Client: The target is a GIY-YIG nuclease family protein from an Alphaproteobacteria bacterium: MKAKRYGVYMMCSYPRAGAIYTGMSGDIPERAAQNAGLKTGGATWAKRYKARHLVYYELLDNYDLARKREDQIKGWKREWKVKLIEGFNPAWTDMREDLAYKLAQ

The starting minibinder is: DILEKLLSLLREAAENKNSLVLFFEAADIVMKKSESFSKEEKKEIKKALKDYVRKKHGKFSFLVKLAEAVLDEQ

Predicted starting complex, target first:
């Protein structure tokens, strides 16, 4: 397995006050496109609350690490998730292109 | 002792090249147990967090800033 494809990610509906969805995937670009409504599938919760923008990701070596990290973050207070995103992505831009570039390296 | 475990994780994470998982475990302890630490213990944890960022050349400073903010809550 290539380490650069597994990870944890967050989707949002709009910056700061919007819905925030946390997930993990072995293919974050594909999952983000599904959740954004660009492809079929995706997380029911993310689609229901229109969390269409990829605002955070962590690339991890394998499934088990990504699973553990997802469980940790899902237990966090909302304000901690917001602060995490602001530290990583202060502009709250959709990071699908940034991730695509990083994975091409 | 939870403090000793936390400091050991941060020290090990700072010293190892591919040890982000150790840092994530340490950060989880901070996020979940911050109210369990005394003021003096929090200073010690912050020092270890700053050392981690320094040894990683600023990498993941946003995660450390979050952990520090949580430690400063009452």
């Amino acid at each position: 397995m290539k380490a650069k494809r597994y990870g944890v990610y967050m989707m949002c509906s709009y910056p700061r006050a919007g819905a925030i969805y946390t997930g993990m995937s072995g293919d974050i670009p594909e999952r983000a496109a599904q959740n954004a409504g660009l492809k079929t599938g995706g997380a029911t919760w993310a689609k229901r609350y229109k969390a269409r923008h990829l605002v955070y990701y962590e690339l991890l070596d394998n499934y088990d690490l990504a699973r553990k990290r997802e469980d940790q973050i899902k237990g966090w207070k909302r304000e901690w998730k917001v602060k995490l995103i602001e530290g990583f992505n202060p502009a709250w831009t959709d990071m699908r292109e940034d991730l695509a570039y990083k994975l091409a390296q | 002792d939870i403090l000793e475990k936390l400091l050991s994780l941060l020290r090990e994470a700072a010293e190892n090249k591919n040890s982000l998982v150790l840092f994530f475990e340490a950060a989880d302890i901070v996020m979940k147990k911050s109210e369990s630490f005394s003021k003096e213990e929090k200073k010690e944890i912050k020092k270890a967090l700053k050392d981690y960022v320094r040894k990683k050349h600023g990498k993941f400073s946003f995660l450390v800033k979050l952990a520090e903010a949580v430690l400063d809550e009452q």

Consultant: The structures and binding effects are all computed rather than measured, so they may be mistaken.

Client: For the first trial, tell me what Phe62Pro in the binder does to affinity for the target.

Consultant: Raises it, by prediction, so this becomes the baseline. In the binder's fourth helix, Phe62 lies against the target's Tyr56, Leu84, Gly87 and Phe88, while proline keeps only Gly87 and Phe88. Binder Val21 and Leu66 also lose some contact, but the binder's loop residue Phe60 now meets target Glu58. A compact, rigid residue may let the helix and neighbouring loop settle better.

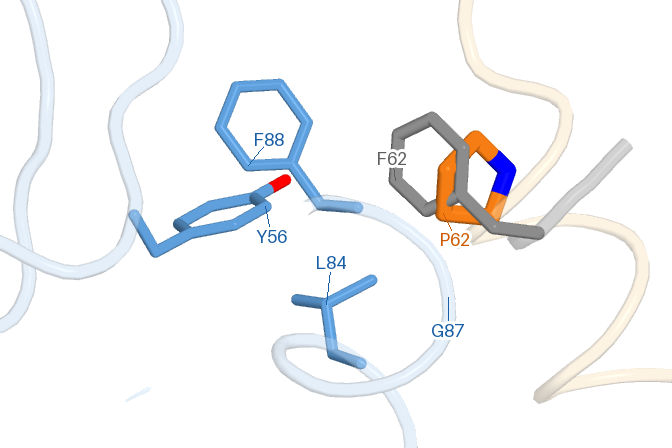
Phe62Pro, with the old side chain gray, the new one orange, and target Tyr56, Leu84, Gly87 and Phe88 blue. These views use one predicted model apiece and draw its polar contacts as dashes; the discussion ignores those that don't recur across predictions.

Client: I'm curious whether Leu66Val leaves the target bound more firmly than the baseline does.

Consultant: No, far less firmly in the prediction, and the baseline stays. Also in the fourth helix, Leu66 rests on target Trp76, Trp80 and Lys83. The shorter valine trades Trp76 for Leu84, and binder Phe60 leaves target Glu58. Those losses may be the cost in this setting.

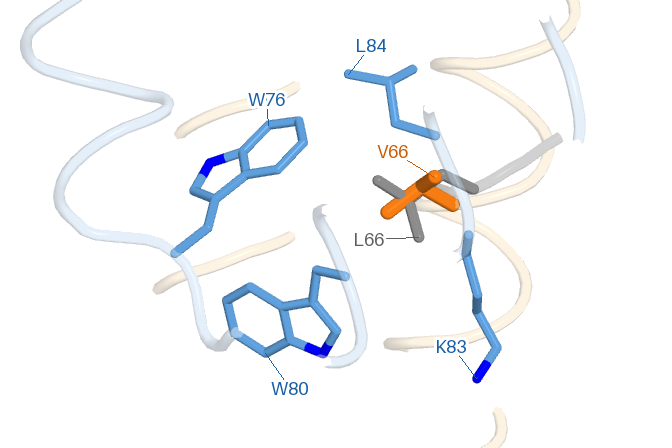
Leu66Val beside target Trp76, Trp80, Lys83 and Leu84.

Client: What does Asp28Asn + Leu63Val + Leu66Val do to the strength of the complex?

Consultant: It is predicted to strengthen it, and all three replacements enter the baseline. Val66 now reaches target Trp76 as well as Trp80, Lys83 and Leu84. Binder position 63 gives up Trp76 and only grazes target Tyr56, Glu58, Arg69 and Leu84, while position 28, in the second helix, stays against target Gln72. Binder Ala69 gains target Lys83, and binder Glu73 forms a hydrogen bond to Trp80.

Since Leu66Val alone does badly, its surroundings evidently matter. Shortening 63 and 66 together may reseat the helix, though the trial cannot separate that from the effect of Asn28.

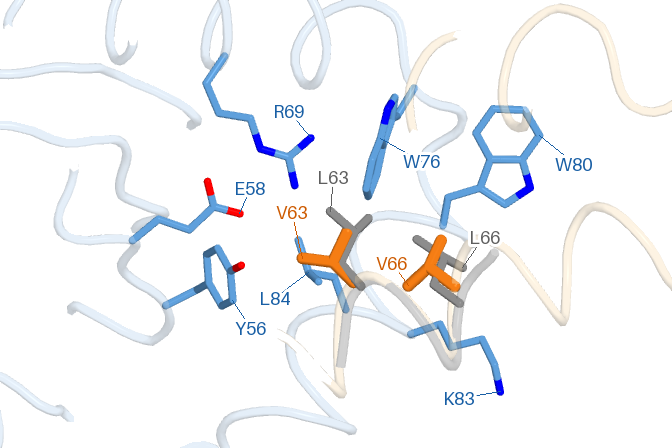
Leu63Val + Leu66Val among target Tyr56, Glu58, Arg69, Trp76, Trp80, Lys83 and Leu84.

Client: After Leu20Gln + Pro62Gln + Val63Tyr, does the binder bind more or less avidly?

Consultant: Much less avidly, the prediction suggests, so none is kept. Gln20, in the second helix, retains target Leu65, adds Leu60 and hydrogen-bonds to the Asp61 backbone. Gln62 adds target Leu84 and a hydrogen bond to Tyr56. Tyr63 fills more space and hydrogen-bonds to target Tyr56, Glu58 and Arg69, while binder Phe60 loses Glu58. The new bonds may not repay the cost of pulling polar groups out of water.

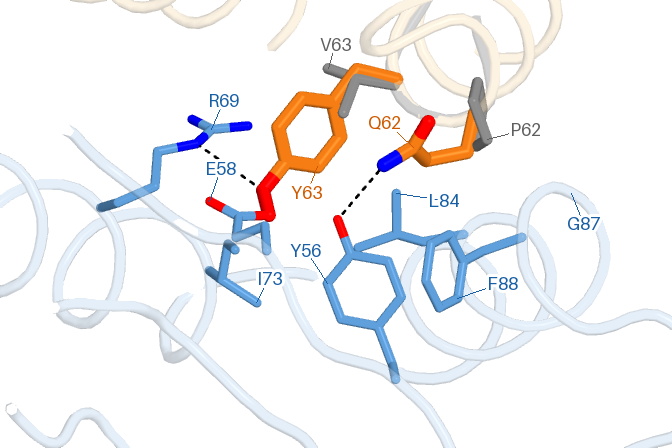
Pro62Gln + Val63Tyr with target Tyr56, Glu58, Arg69, Ile73, Leu84, Gly87 and Phe88.

Client: Tell me what Leu22Ala does to affinity.

Consultant: Lowers predicted affinity sharply, so leucine stays. Leu22, in the binder's second helix, has no stable contact with the target, yet the variant cannot be placed reliably. Contacts don't explain this; perhaps the leucine supports the binder's own fold.

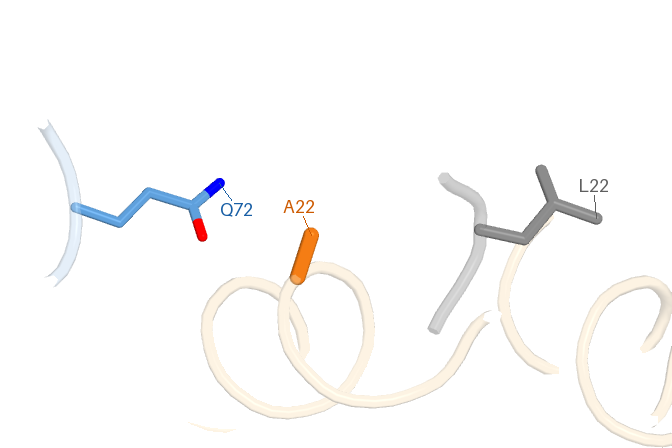
Leu22Ala overlaid on the baseline's pose, with target Gln72.

Client: Does Asn18Asp leave the target bound more firmly than the baseline does?

Consultant: No, about as firmly, as modelled, and it isn't adopted. This binder loop asparagine makes no lasting contact. Aspartate brings a negative charge near target Asp61, apparently at little cost.

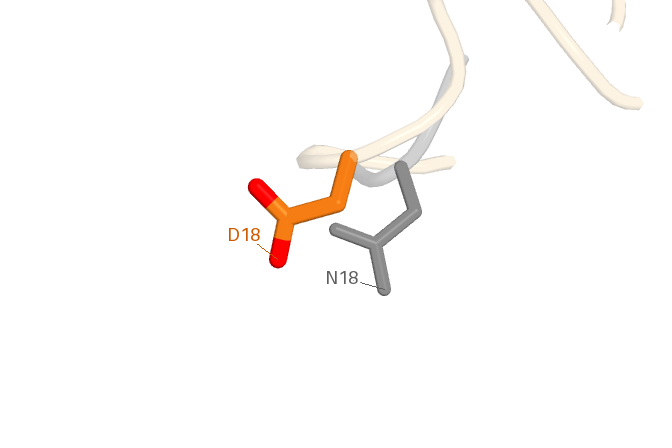
Asn18Asp, with no target residue close enough to be drawn.

Client: What does Asn28Asp + Pro62Asp + Ala69Glu do to the strength of the complex?

Consultant: Weakens it greatly in the prediction, so the baseline stands. Glu69 turns a simple contact with target Lys83 into a salt bridge. Asp28 still meets target Gln72, which gains a hydrogen bond to binder Phe24's backbone. However, Asp62 loses target Phe88, binder Val66 loses target Trp76, and binder Glu73 loses its bond to target Trp80. The polar gains may not offset a poorer fit against these aromatic rings.

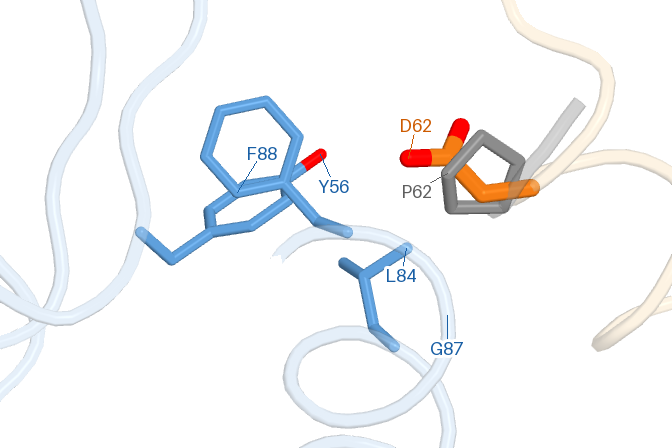
Pro62Asp beside target Tyr56, Leu84, Gly87 and Phe88.

Client: After Glu73Ile, is binding more or less avid?

Consultant: Far less avid, by prediction, so it is dropped. Near the end of the fourth helix, Glu73 hydrogen-bonds to target Trp80, although it sits near the target's similarly charged Glu79. Isoleucine can make neither interaction, and no dependable bound arrangement emerges to show why it does badly.

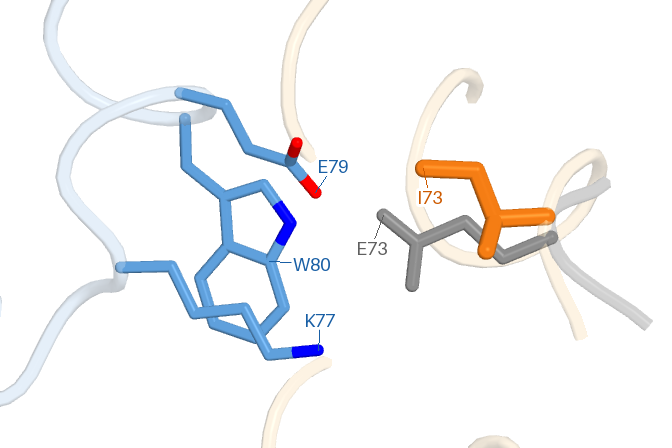
Glu73Ile overlaid on the baseline's pose, with target Lys77, Glu79 and Trp80.

Client: Tell me what Glu73Ala does to affinity.

Consultant: Leaves predicted affinity about unchanged, and the baseline keeps glutamate. Ala73 rests against target Trp80, as binder Ala69 now does too. The hydrogen bond therefore looks dispensable, and isoleucine's problem may instead be its bulky, branched shape.

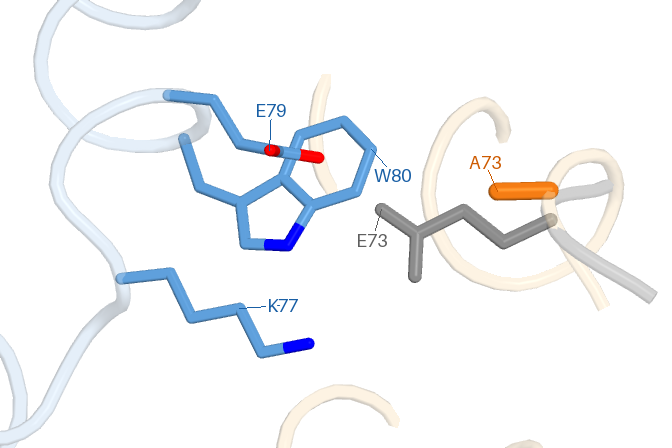
Glu73Ala beside target Lys77, Glu79 and Trp80.

Client: I'm curious whether Pro62Leu holds the target more firmly than the baseline.

Consultant: No, the computed hold is much weaker, so proline remains. Leucine keeps target Gly87 and Phe88 and adds Leu84. Binder Asn28 gains a hydrogen bond to target Trp76, and binder Glu73 a salt bridge to target Lys83. But binder Val66 leaves both Trp76 and Trp80, and binder Phe60 leaves target Glu58. A larger residue at 62 may shift the helix away from more valuable packing.

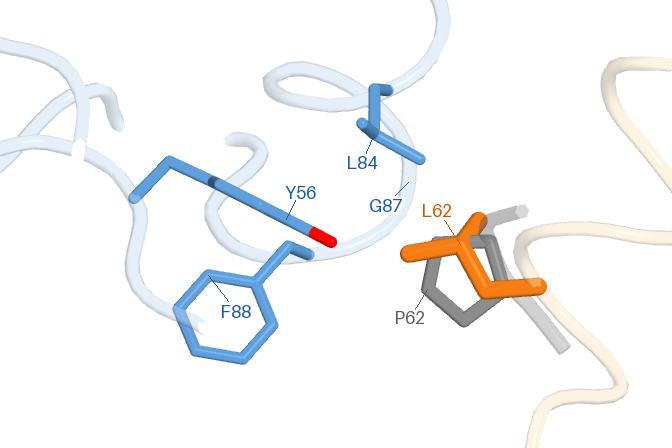
Pro62Leu beside target Tyr56, Leu84, Gly87 and Phe88.

Client: What does Val21Glu + Asn28Asp + Phe60Tyr do to the strength of the complex?

Consultant: Nothing notable is predicted, so the baseline is unchanged. In the second helix, Glu21 leans on target Leu65, which valine only brushes, while binder Leu20 loses it. Asp28 keeps target Gln72. Tyr60 merely skims target Glu58, Leu59 and Leu60, where phenylalanine rests on Glu58. Small gains and losses may cancel.

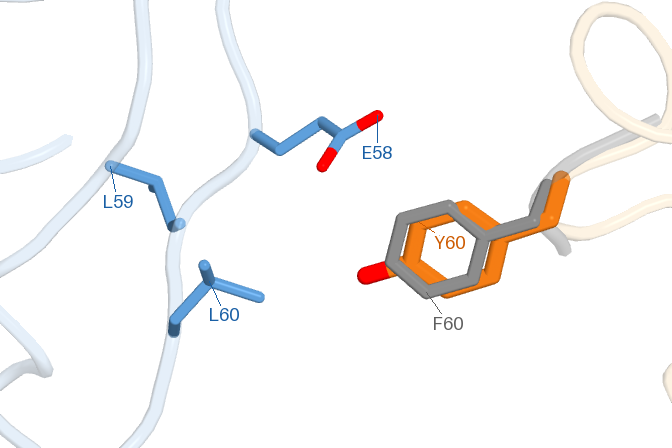
Phe60Tyr beside target Glu58, Leu59 and Leu60.

Client: After Glu25Asp, does the binder bind more or less avidly?

Consultant: Apparently neither; modelled binding looks about the same, and Glu25 stays. This second-helix position goes from no persistent contact to a salt bridge with target Lys68. Such pairs often add little where water competes for the charges, which may apply here.

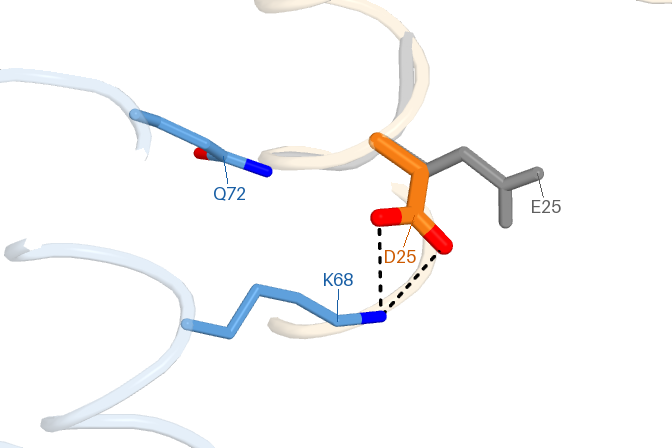
Glu25Asp beside target Lys68 and Gln72.

Client: Tell me what Val21Ile + Met31Phe + Phe60Val does to affinity.

Consultant: Lowers it steeply, by prediction, and the set is discarded. In the baseline, Val21 brushes target Leu65, Met31 reaches from the second helix to target Trp76 and Trp80, and Phe60 meets target Glu58. The variant has no trustworthy placement. A rigid ring may fit the tryptophans less well than flexible methionine, but any of these replacements could be responsible.

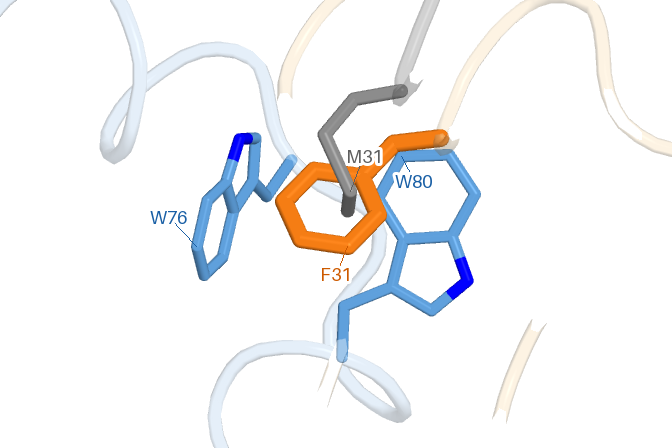
Met31Phe beside target Trp76 and Trp80.

Client: Is the target bound more firmly with Val66Ser than with the baseline?

Consultant: No, it is expected to be bound far less firmly, so valine stays. Val66 nestles among target Trp76, Trp80, Lys83 and Leu84, and with serine no convincing complex emerges. A small polar side chain probably suits this greasy patch poorly.

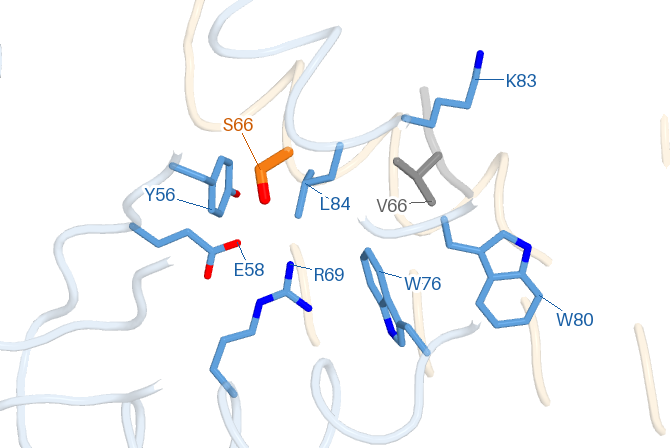
Val66Ser overlaid on the baseline's pose, with target residues including Trp76, Trp80, Lys83 and Leu84.

Client: What does Val63Trp + Val66Ile + Val70Ile do to the strength of the complex?

Consultant: Weakens it severely, as computed, and none carries forward. Along the baseline's fourth helix, Val63 grazes the target, Val66 sits against its tryptophans and Val70 touches its Trp80. Enlarging all three leaves the binding position uncertain. Crowding is plausible, though no single replacement can be blamed.

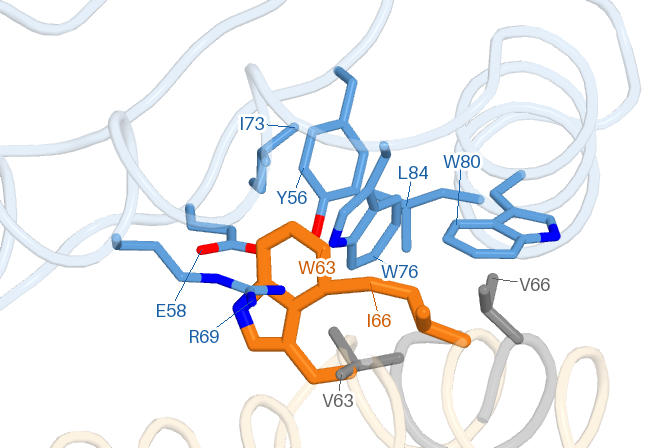
Val63Trp + Val66Ile overlaid on the baseline's pose, with target residues including Tyr56, Trp76, Trp80 and Leu84.

Client: After Val66Ala, is binding more or less avid?

Consultant: Much less avid, the prediction indicates, so the baseline holds. No reliable complex is found. Alanine is nonpolar and favors helices, so it is probably just too small to replace valine against target Trp76, Trp80, Lys83 and Leu84. Serine's trouble may likewise involve size.

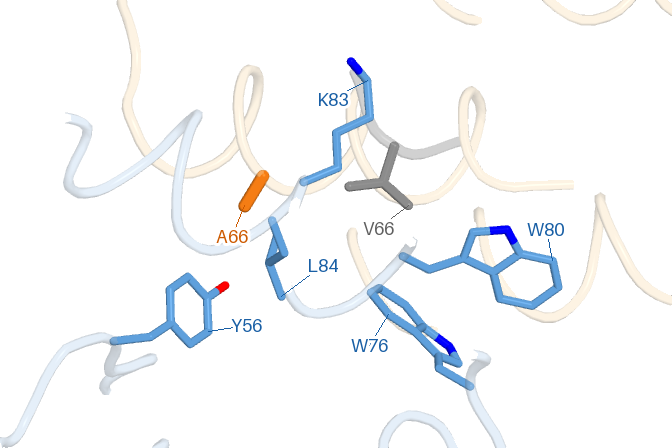
Val66Ala overlaid on the baseline's pose, with target Tyr56, Trp76, Trp80, Lys83 and Leu84.

Client: Tell me what Phe60Leu + Pro62Ala + Glu73Asp does to affinity.

Consultant: Lowers predicted affinity greatly, so these are left out. Ala62 preserves proline's contacts with target Gly87 and Phe88, but Leu60 loses target Glu58 and Asp73 loses the bond to target Trp80. Since Glu73Ala tolerates losing that bond, the loop contact or proline's rigidity may matter more, though neither is isolated here.

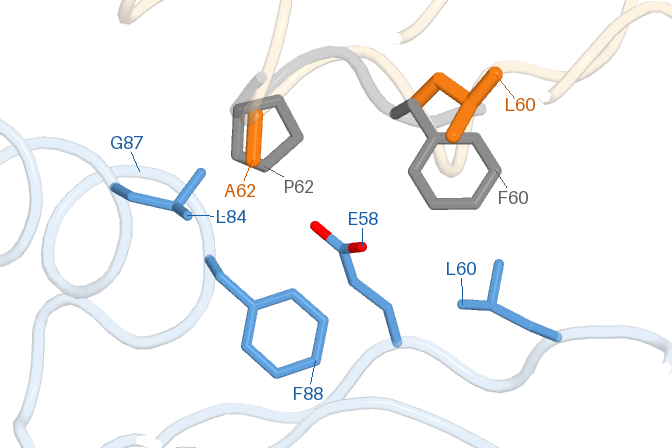
Phe60Leu + Pro62Ala with target Glu58, Leu60, Leu84, Gly87 and Phe88.

Client: I'm curious whether Leu20Val + Asn28Tyr + Val66Tyr grips the target more firmly than the baseline.

Consultant: No, far less firmly, by prediction, and the baseline is retained. Leu20 normally meets target Leu65, Asn28 target Gln72, and Val66 the tryptophan patch. This variant finds no clear way to sit on the target, so contacts cannot tell us which replacement is at fault.

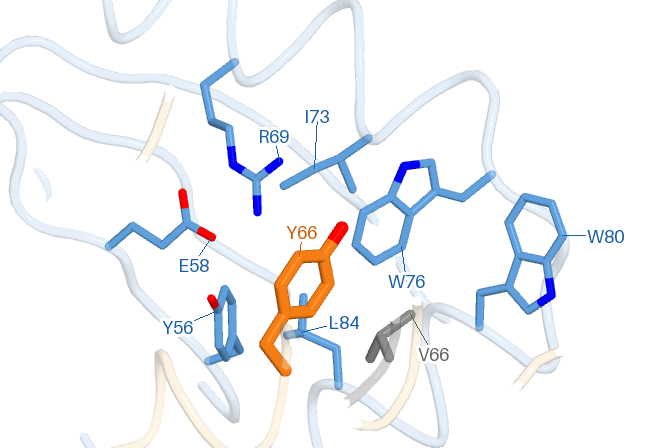
Val66Tyr overlaid on the baseline's pose, with target residues including Tyr56, Trp76, Trp80 and Leu84.

Client: What does Val66Tyr alone do to the strength of the complex?

Consultant: Weakens it drastically in the prediction, so Val66 remains. Again the binder cannot be placed with confidence, so this replacement could suffice to explain the previous trial. Tyrosine is probably too large for valine's place among target Trp76, Trp80, Lys83 and Leu84.

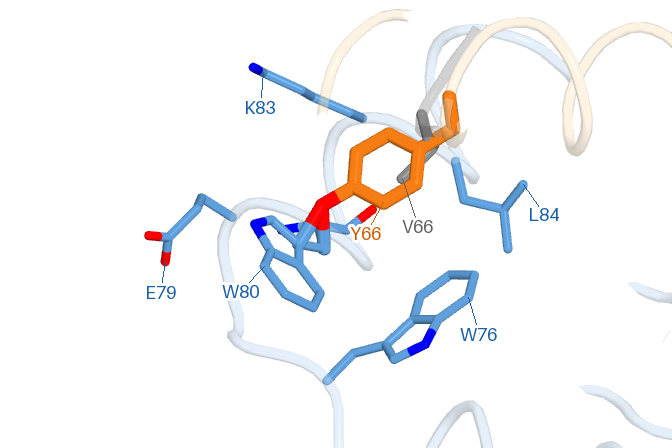
Val66Tyr beside target Trp76, Glu79, Trp80, Lys83 and Leu84.

Client: Which design is best overall?

Consultant: The one carrying Asp28Asn + Phe62Pro + Leu63Val + Leu66Val, which has a confidently modelled interface and is predicted to bind far better than the start. Its sequence is: DILEKLLSLLREAAENKNSLVLFFEAANIVMKKSESFSKEEKKEIKKALKDYVRKKHGKFSPVVKVAEAVLDEQ

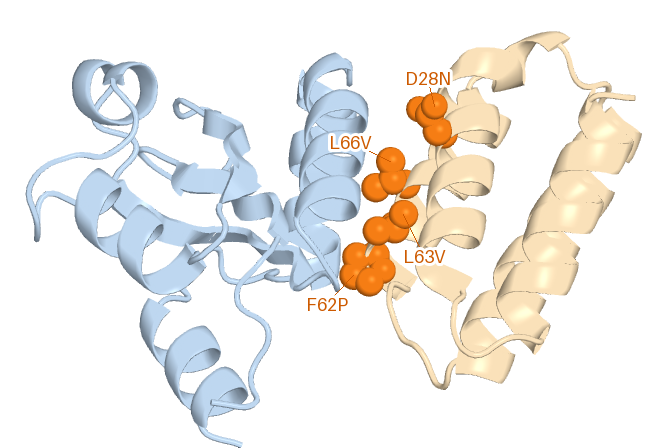
The whole final complex, with the target pale blue, the binder pale orange and side chains that differ from the start as orange spheres.

Client: So what does this target want from a binder?

Consultant: The predictions favor closely fitted nonpolar packing around target Trp76, Trp80 and Leu84, supplied by binder Met31, Val66 and Val70. Valine suits 66 in the company of Val63 and Asn28, but does poorly without that pair. Proline is favored at binder position 62, against target Gly87 and Phe88, with binder Phe60 resting on target Glu58. The second helix completes the interface: Leu20 on target Leu65, Phe24 on target Leu60 and Arg69, and asparagine, or perhaps aspartate, at 28 on target Gln72.

Binder positions 18 and 25 tolerate aspartate, and 73 accepts alanine but not isoleucine. The predictions argue against alanine, serine or tyrosine at 66, bulky residues at 62, and trimming Leu22 to alanine. They also disfavor gaining hydrogen bonds or salt bridges at the expense of packing by Val66 and Phe60.